# Tuning a nanobody against a UPF0033 domain-containing protein

The nanobody covers a mostly helical face of its target, a UPF0033 domain-containing protein. One helix presents valines and a leucine next to a cluster of arginines and lysines. A proline-containing loop and a second helical stretch, largely nonpolar but with a glutamate, complete the surface.

Target sequence: MAEQKVDVKGETCPVPLVEARKALRKAAPGDIVEIEGTHPASKKEIPMAVEALGLELVDIQEKNGVWTIKIRK

Starting nanobody: DVQLVESGGGLVQPGGSLRLSCAASGDTSNIDIVGWYRQAPGKQRELVATILDGGYPAYADSVKGRFTISRDNAKNTVYLQMNSLRPEDTAVYYCNADDDSEEDEDAEYWGQGTLVTVSS

Predicted complex (target, then binder):
Amino acid sequence: MAEQKVDVKGETCPVPLVEARKALRKAAPGDIVEIEGTHPASKKEIPMAVEALGLELVDIQEKNGVWTIKIRK
Amino acid sequence: DVQLVESGGGLVQPGGSLRLSCAASGDTSNIDIVGWYRQAPGKQRELVATILDGGYPAYADSVKGRFTISRDNAKNTVYLQMNSLRPEDTAVYYCNADDDSEEDEDAEYWGQGTLVTVSS
């Protein structure tokens, strides 16, 4: 089981979502994609898109304005 | 190989509407992300709307509520409905498609661009 990190700090909607989807495309089933960003609207949007794609949201955290979302393919 | 052909650009007054079309042809089976970008003179190209392979749309804050992206799978065409247009929406609009069959490269396809001018 592999883990891939995606850095979208400083990016705004819908760029973080697009980058997350690209990483998920490359991931194997069961892999973890970890997205790190700062845009508040994207923190809300990504979990909704993950649900719509039928994927698992493993974790969502934030400290000091930097959020991290983990998605299992 | 994928070709994208944009259409629907033109001159429109503020408050008006336009619908842009992006027709895809070729081997489109692996395209999972389609987006509309725009580039105004002297500015960097910006992503304004995207639609994912599950039909999930997303928008830049500057166009949210005014622009709607949609897809007609039967026609392999993605649309951008632009309402309540403003002079600051003036730009060349580009369709972009991302192909998941190109694992070793950044495989993106771009249309030629279609000019949208919002002016009285």

All structures and binding outcomes here are computational estimates, and none has been measured. Numbering runs sequentially along each chain rather than following an antibody scheme.

Initially, the binder's Leu47, Thr50, Leu52 and Tyr56 cover nonpolar target residues including Pro14, Val15, Leu17 and Val18, while its Asp32 and Asp53 form salt bridges to the arginine cluster. Each trial mutates the parent sequence, meaning the best binder so far, and is compared with it.

## Trial 1: Leu52Ile/Pro57Leu/Ser101Thr/Glu103Asp

Predicted affinity stays about level with these four mutations. In CDR2, Ile52 rests against the target's Leu17 and Arg21 just as leucine does, and the other three positions have no consistent contact before or after. The binder's Leu47 adds target Val18, and its Asp53 adds contacts with Arg21 and Leu53, while its Tyr56 loses Glu45 and Met48. These gains and losses may cancel. The parent sequence is kept.

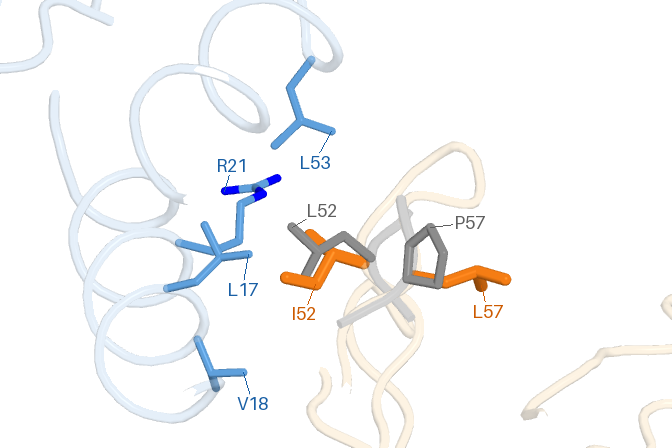
Leu52Ile and Pro57Leu with target Leu17, Val18, Arg21 and Leu53; in close-ups, old side chains are gray, new ones orange and target residues blue. The close-ups each come from a single predicted structure, whose polar contacts are dashed; the discussion ignores those that don't recur across predictions.

## Trial 2: Ala58Lys

Ala58Lys is classed as strongly affinity-reducing in the prediction. The CDR2 alanine only grazes the target's Pro14, Leu17 and Glu45, and the lysine variant has no reliable binding pose. A lysine near a glutamate sounds attractive, but the likelier reading is that a long side chain lacks room here. Light contact need not mean free space. The mutation is dropped.

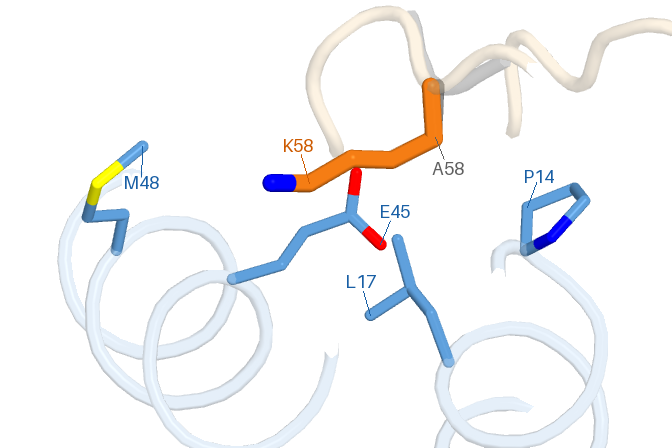
Ala58Lys laid onto the parent's pose, with target Pro14, Leu17, Glu45 and Met48.

## Trial 3: Ile33Glu/Leu52Tyr/Ala58Lys/Asp98Gln

After these mutations, the modelled interface is much less stable. In the parent, Ile33 of CDR1 lies against target Val18 and Arg21, Leu52 against Leu17 and Arg21, and Asp98 of CDR3 just reaches Lys22 and Arg25. The variant cannot be placed with confidence. Since Ala58Lys is predicted to be damaging alone, this says little about the other three, and none is retained.

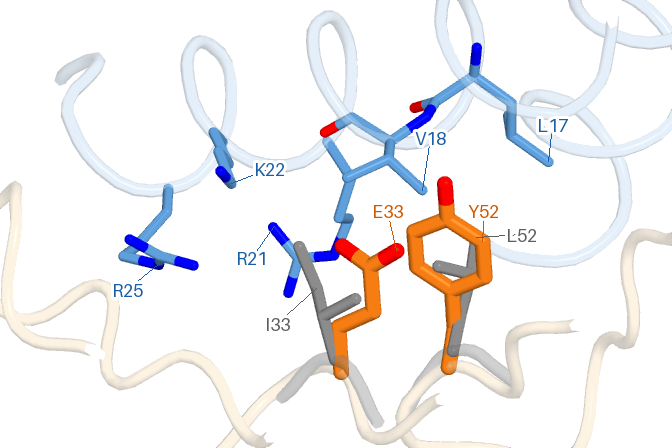
Leu52Tyr and Ile33Glu laid onto the parent's pose, with target Leu17, Val18, Arg21, Lys22 and Arg25.

## Trial 4: Ala58Trp/Tyr59Trp

Binding-wise, Ala58Trp/Tyr59Trp is predicted to be severely impaired. Both original CDR2 residues skim the target's Pro14 and Glu45, with Tyr59 also near Cys13. Two tryptophans add considerable bulk at this edge, and no dependable pose emerges. Crowding at position 58 would fit the lysine result, though either tryptophan could be responsible. The parent stands.

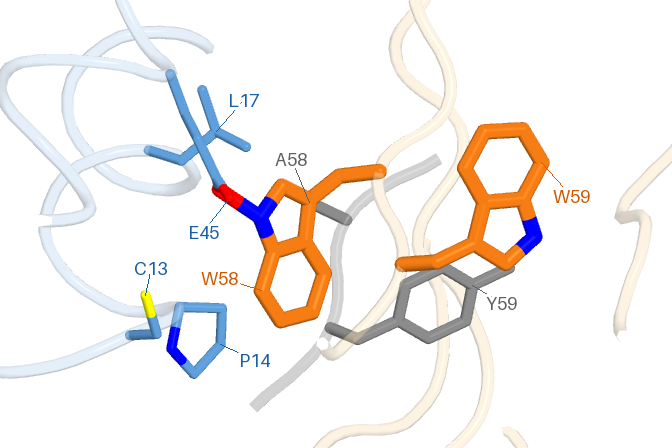
Ala58Trp/Tyr59Trp with target Cys13, Pro14, Leu17 and Glu45.

## Trial 5: Ile33Thr/Tyr56Leu/Tyr59Phe/Glu108Lys

After this set, the binder is expected to bind far more loosely. The parent's Tyr56 spreads across target Leu17, Glu45, Met48 and Ala49, a surface that leucine may cover less well than a flat ring. Thr33 makes a nonpolar contact site more polar, Phe59 removes a peripheral hydroxyl, and Lys108 reverses a CDR3 charge with no steady partner. Without a trustworthy pose, the cause stays open. The set is discarded.

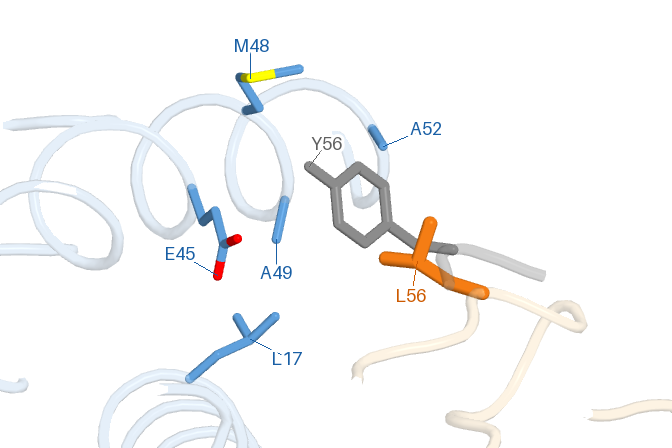
Tyr56Leu with target Leu17, Glu45, Met48, Ala49 and Ala52.

## Trial 6: Ile33Asp/Tyr56Trp/Asp98Trp/Asp100Lys

With these mutations applied, predicted binding is roughly maintained. Asp33 exchanges isoleucine's nonpolar contacts for salt bridges to target Arg21 and Arg25. Trp56 keeps the target's Met48 and Ala49 but loses Leu17 and Glu45. Trp98 lies along target Lys22 and Arg25, whose long carbon chains suit an aromatic ring.

Meanwhile, Lys100 gives up the contact with target Arg25, the binder's Asp53 loses its bridge to Arg21, and its Leu47 gains Val18. The basic patch seems able to accept different arrangements of partners, but the parent is kept.

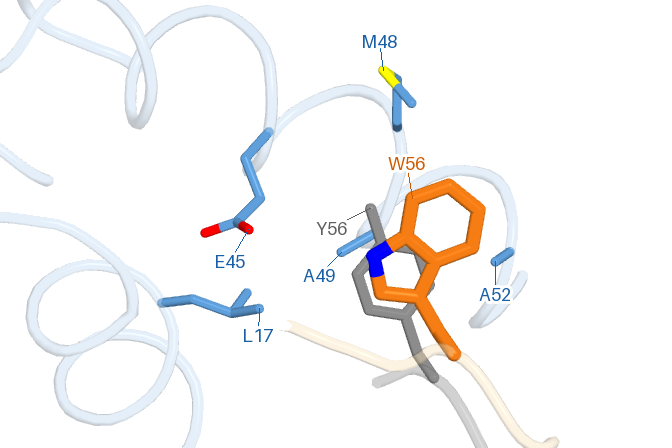
Tyr56Trp with target Leu17, Glu45, Met48, Ala49 and Ala52.

## Trial 7: Thr50Trp/Tyr59Leu

Predicted affinity goes down with Thr50Trp/Tyr59Leu. The small Thr50 of CDR2 sits against target Pro14 and Val18, where an indole ring may be hard to fit. Leu59 also removes an aromatic ring from the edge of the site. No convincing pose is available to separate these effects, and both mutations are dropped.

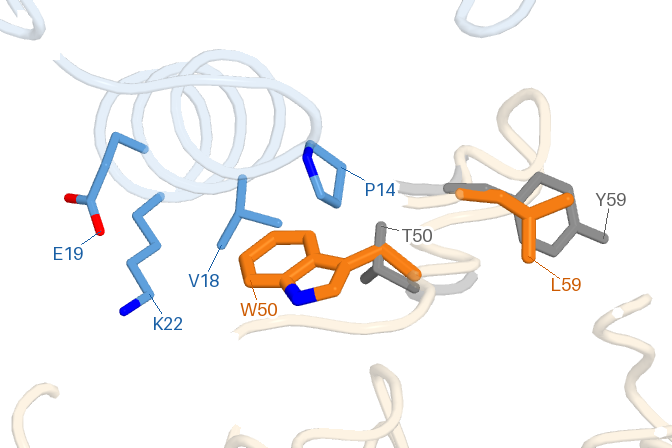
Thr50Trp/Tyr59Leu laid onto the parent's pose, with target Pro14, Val18, Glu19 and Lys22.

## Trial 8: Thr50Glu/Leu52Asn/Asp53Glu/Tyr56Asn

This variant falls in the strongly affinity-reducing class, as computed. The parent's Thr50, Leu52 and Tyr56 together cover the target's Pro14, Leu17 and Val18, and all three become charged or more polar. Glu53 lengthens the acid that pairs with target Arg21. The pose becomes unreliable, plausibly because burying polar groups against nonpolar ones costs hydration and returns few hydrogen bonds. Nothing is carried forward.

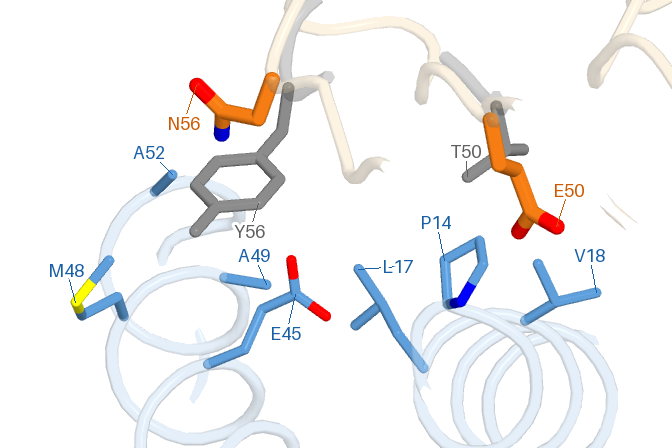
Thr50Glu and Tyr56Asn laid onto the parent's pose, with target Pro14, Leu17, Val18, Glu45 and Met48.

## Trial 9: Tyr59Phe

The modelled interface after Tyr59Phe is about as stable as before. The ring still brushes target Cys13 and Pro14, losing only a faint contact with Glu45. The hydroxyl therefore appears dispensable, and this mutation alone is unlikely to explain trial 5. The parent keeps its tyrosine.

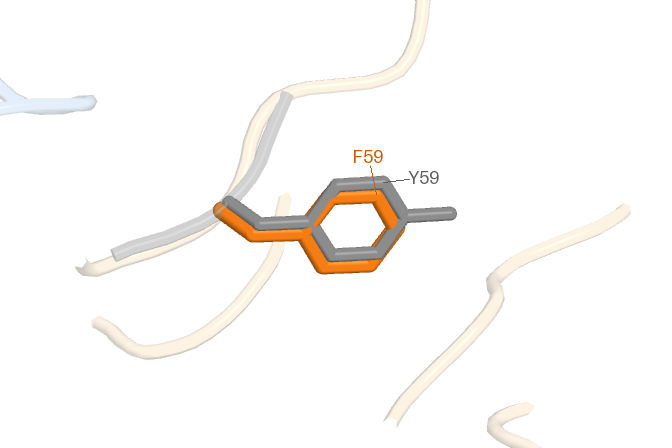
Tyr59Phe, with no target residue close enough to be drawn.

## Trial 10: Ile33Val/Leu52Asn

In predicted binding, Ile33Val/Leu52Asn is heavily impaired. Both original side chains touch target Arg21, with Ile33 also on Val18 and Leu52 on Leu17. The variant has no credible pose. Position 33 accepts even aspartate in the setting of trial 6, so suspicion leans toward the loss of nonpolar surface at 52, although neither mutation is isolated. The parent stays.

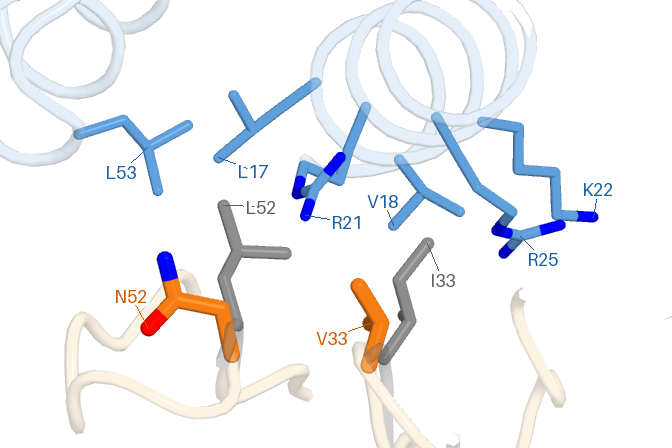
Ile33Val/Leu52Asn laid onto the parent's pose, with target Leu17, Val18, Arg21 and Arg25.

## Trial 11: Leu52Phe/Ala58Pro

After Leu52Phe/Ala58Pro, the binder is expected to bind more loosely. The pose shifts, with Phe52 meeting target Val18 and Arg21 but leaving Leu17, and Pro58 pressing against Pro14 and Leu17. The binder's Asp32 loses its salt bridge to target Arg21, its Ile33 loses that same arginine, and its Thr50 loses Pro14. Extra bulk seems to buy local contact at the expense of the wider fit. Neither mutation is kept.

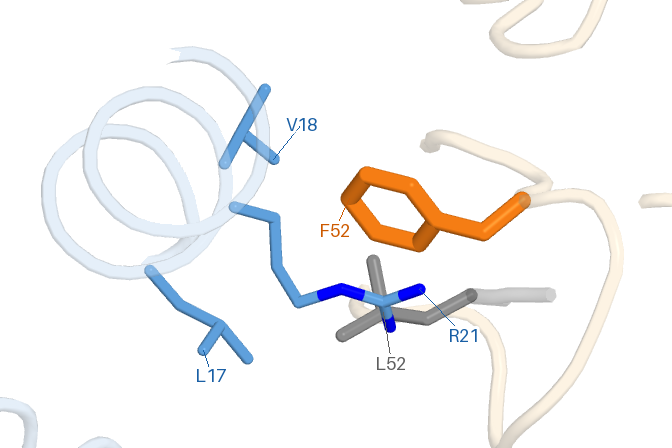
Leu52Phe with target Leu17, Val18 and Arg21.

## Trial 12: Gly55Lys

With Gly55Lys applied, predicted binding is enhanced. The CDR2 glycine has no lasting target contact, whereas lysine lightly touches the target's Leu53. The binder's Asp53 also gains that leucine, while its Tyr56 loses target Glu45 and Met48.

No new salt bridge is seen for the lysine. Replacing a flexible glycine may help settle the loop, but similar neighboring changes bring no gain in trial 1, so the contacts explain this only partly. The variant becomes the parent sequence.

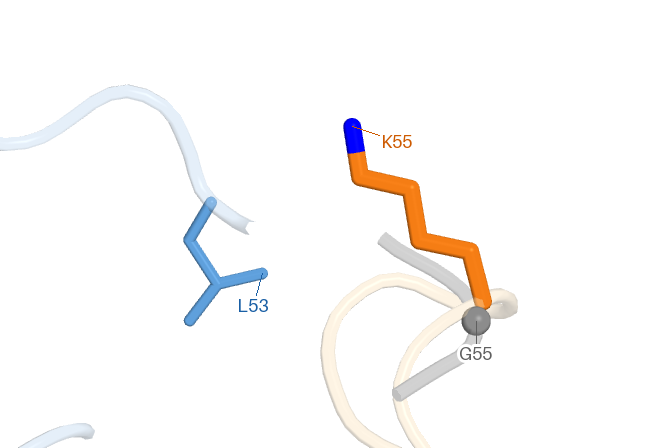
Gly55Lys with target Leu53.

## Trial 13: Glu102Asp/Asp104Glu

Computed affinity is essentially flat for Glu102Asp/Asp104Glu. Neither CDR3 position engages the target consistently, before or after. The swaps preserve charge and alter only side-chain length, which probably matters little away from the interface. The Gly55Lys parent is kept.

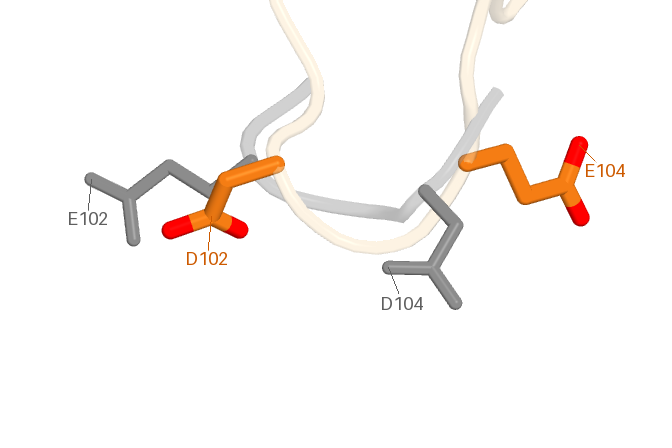
Glu102Asp/Asp104Glu, with no target residue close enough to be drawn.

## Trial 14: Tyr56Thr/Asp98Gln

The prediction classes Tyr56Thr/Asp98Gln as affinity-reducing. In the current parent, Tyr56 covers target Leu17, Ala49 and Ala52, and Asp98 forms a salt bridge with Lys22. The variant adopts a different pose, where Thr56 only skims target Glu51 and Ala52, and Gln98 lies against Val18 and Arg21. Losing the ring would fit the other small replacements at 56, but glutamine may contribute too. Both are dropped.

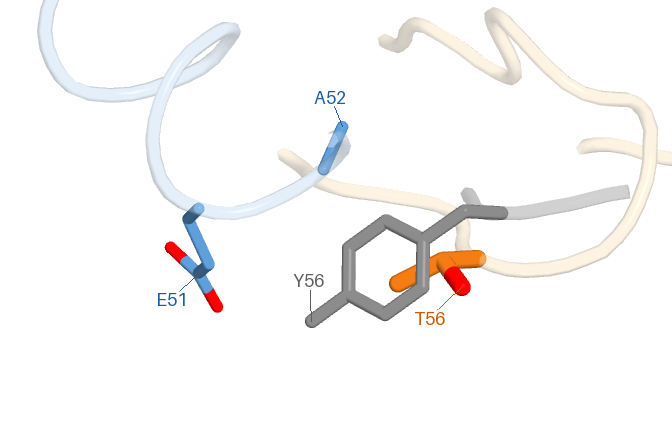
Tyr56Thr with target Glu51 and Ala52, the parent binder laid onto the new pose.

## Trial 15: Asp98Ser/Asp99Glu

After Asp98Ser/Asp99Glu, the modelled interface is more stable. Ser98 trades the salt bridge to target Lys22 for a hydrogen bond to Arg25, while Glu99 stays at the fringe of Arg25, as aspartate does. A short hydroxyl may simply fit well here, and exposed salt bridges often contribute little, but the two mutations are not tested separately. Both join Gly55Lys in the parent sequence.

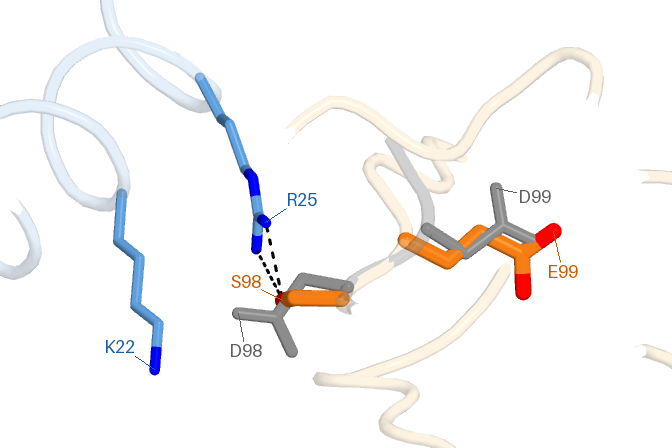
Asp98Ser/Asp99Glu with target Lys22 and Arg25.

## Trial 16: Asp32His/Asp53Glu/Tyr59Phe/Asp100Glu

As for binding, this variant is predicted to be greatly impaired. The parent's Asp32 in CDR1 bridges both Arg21 and Arg25 of the target, and histidine removes that negative charge. Glu53 and Glu100 lengthen acids that already contact target Arg21 and Arg25, respectively. No reliable pose remains. Tyr59Phe is computed as neutral alone in trial 9, which points toward the changes facing the arginines without singling one out. The parent is unchanged.

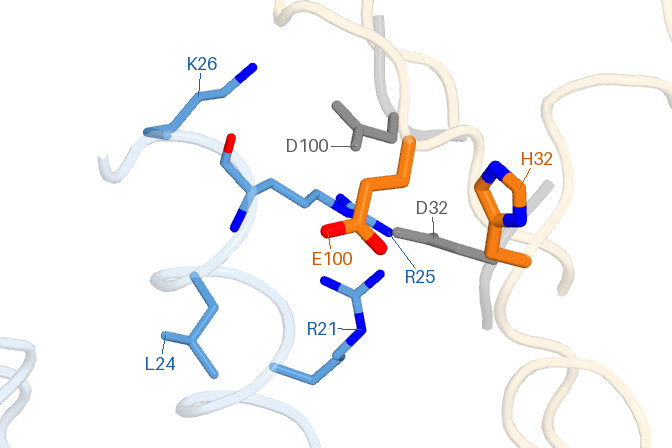
Asp100Glu and Asp32His laid onto the parent's pose, with target Arg21, Leu24, Arg25 and Lys26.

## Trial 17: Ile31Val/Val34Ile/Leu52Ile/Tyr59Phe

After these mutations, the binder is predicted to bind more tightly. Ile52 retains target Leu17 and Arg21 and adds Leu53, while Phe59 still grazes Cys13 and Pro14 but no longer Glu45. CDR1 positions 31 and 34 have no steady target contact in either form, though they might adjust the loop from within. Leu52Ile and Tyr59Phe both appear in earlier neutral trials, so the predicted gain can be credited only to the combination in this parent. All four are kept.

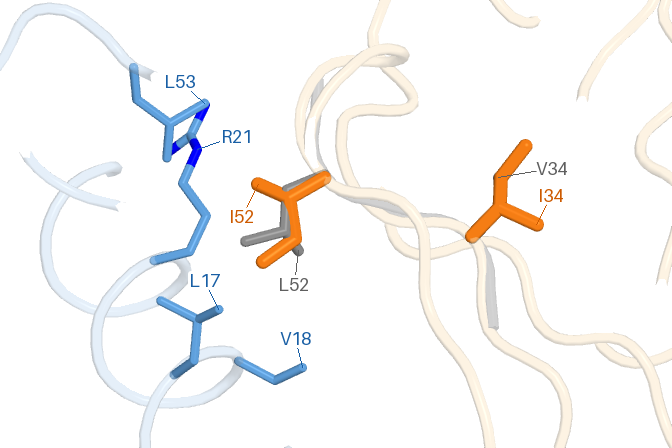
Leu52Ile and Val34Ile with target Leu17, Val18, Arg21 and Leu53.

## The resulting design

The best design comes from trial 17 and carries Ile31Val/Val34Ile/Leu52Ile/Gly55Lys/Tyr59Phe/Asp98Ser/Asp99Glu. Its predicted binding is far better than that of the start, with moderate confidence in the modelled interface.

Final nanobody: DVQLVESGGGLVQPGGSLRLSCAASGDTSNVDIIGWYRQAPGKQRELVATIIDGKYPAFADSVKGRFTISRDNAKNTVYLQMNSLRPEDTAVYYCNASEDSEEDEDAEYWGQGTLVTVSS

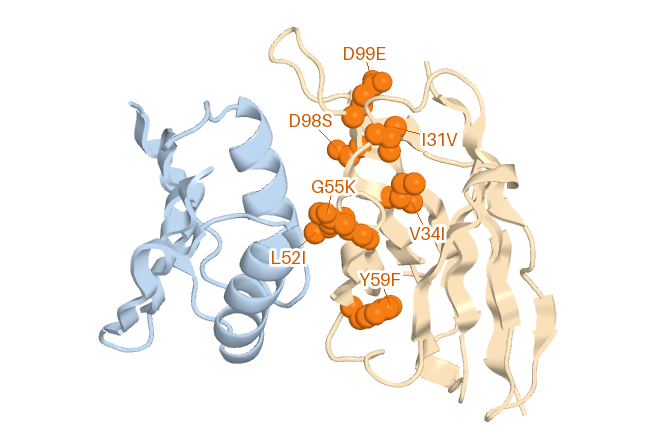
The final complex, with the target pale blue, the binder pale orange and side chains that differ from the start as orange spheres.

## What this target wants from a binder

The predictions favor close, modestly sized side chains over the target's nonpolar patch. Binder Leu47 and Thr50 cover Pro14 and Val18, and leucine or isoleucine at 52 meets Leu17 and Arg21. An aromatic at binder position 56 suits the surface around target Ala49, and Lys55, the only mutation predicted to help when tried alone, reaches toward target Leu53.

In the models, the target's basic patch is best served by acids and hydrogen-bonding groups. Binder Asp32 bridges Arg21 and Arg25, Asp53 pairs with Arg21, and Ser98 hydrogen-bonds to Arg25, with Ile33 and Asp100 lying alongside. In the final model, binder Asp106 and Glu108 also pair with target Arg25 and Lys22, respectively, and framework Asp61 hydrogen-bonds to target His39.

The predictions argue against enlarging binder Ala58, putting bulk or charge at 50, placing polar or aromatic residues at 52, shrinking the ring at 56, and disturbing Asp32 or Asp53. Only the lysine at 58 is isolated among these, so the rest are tendencies drawn from combined mutations.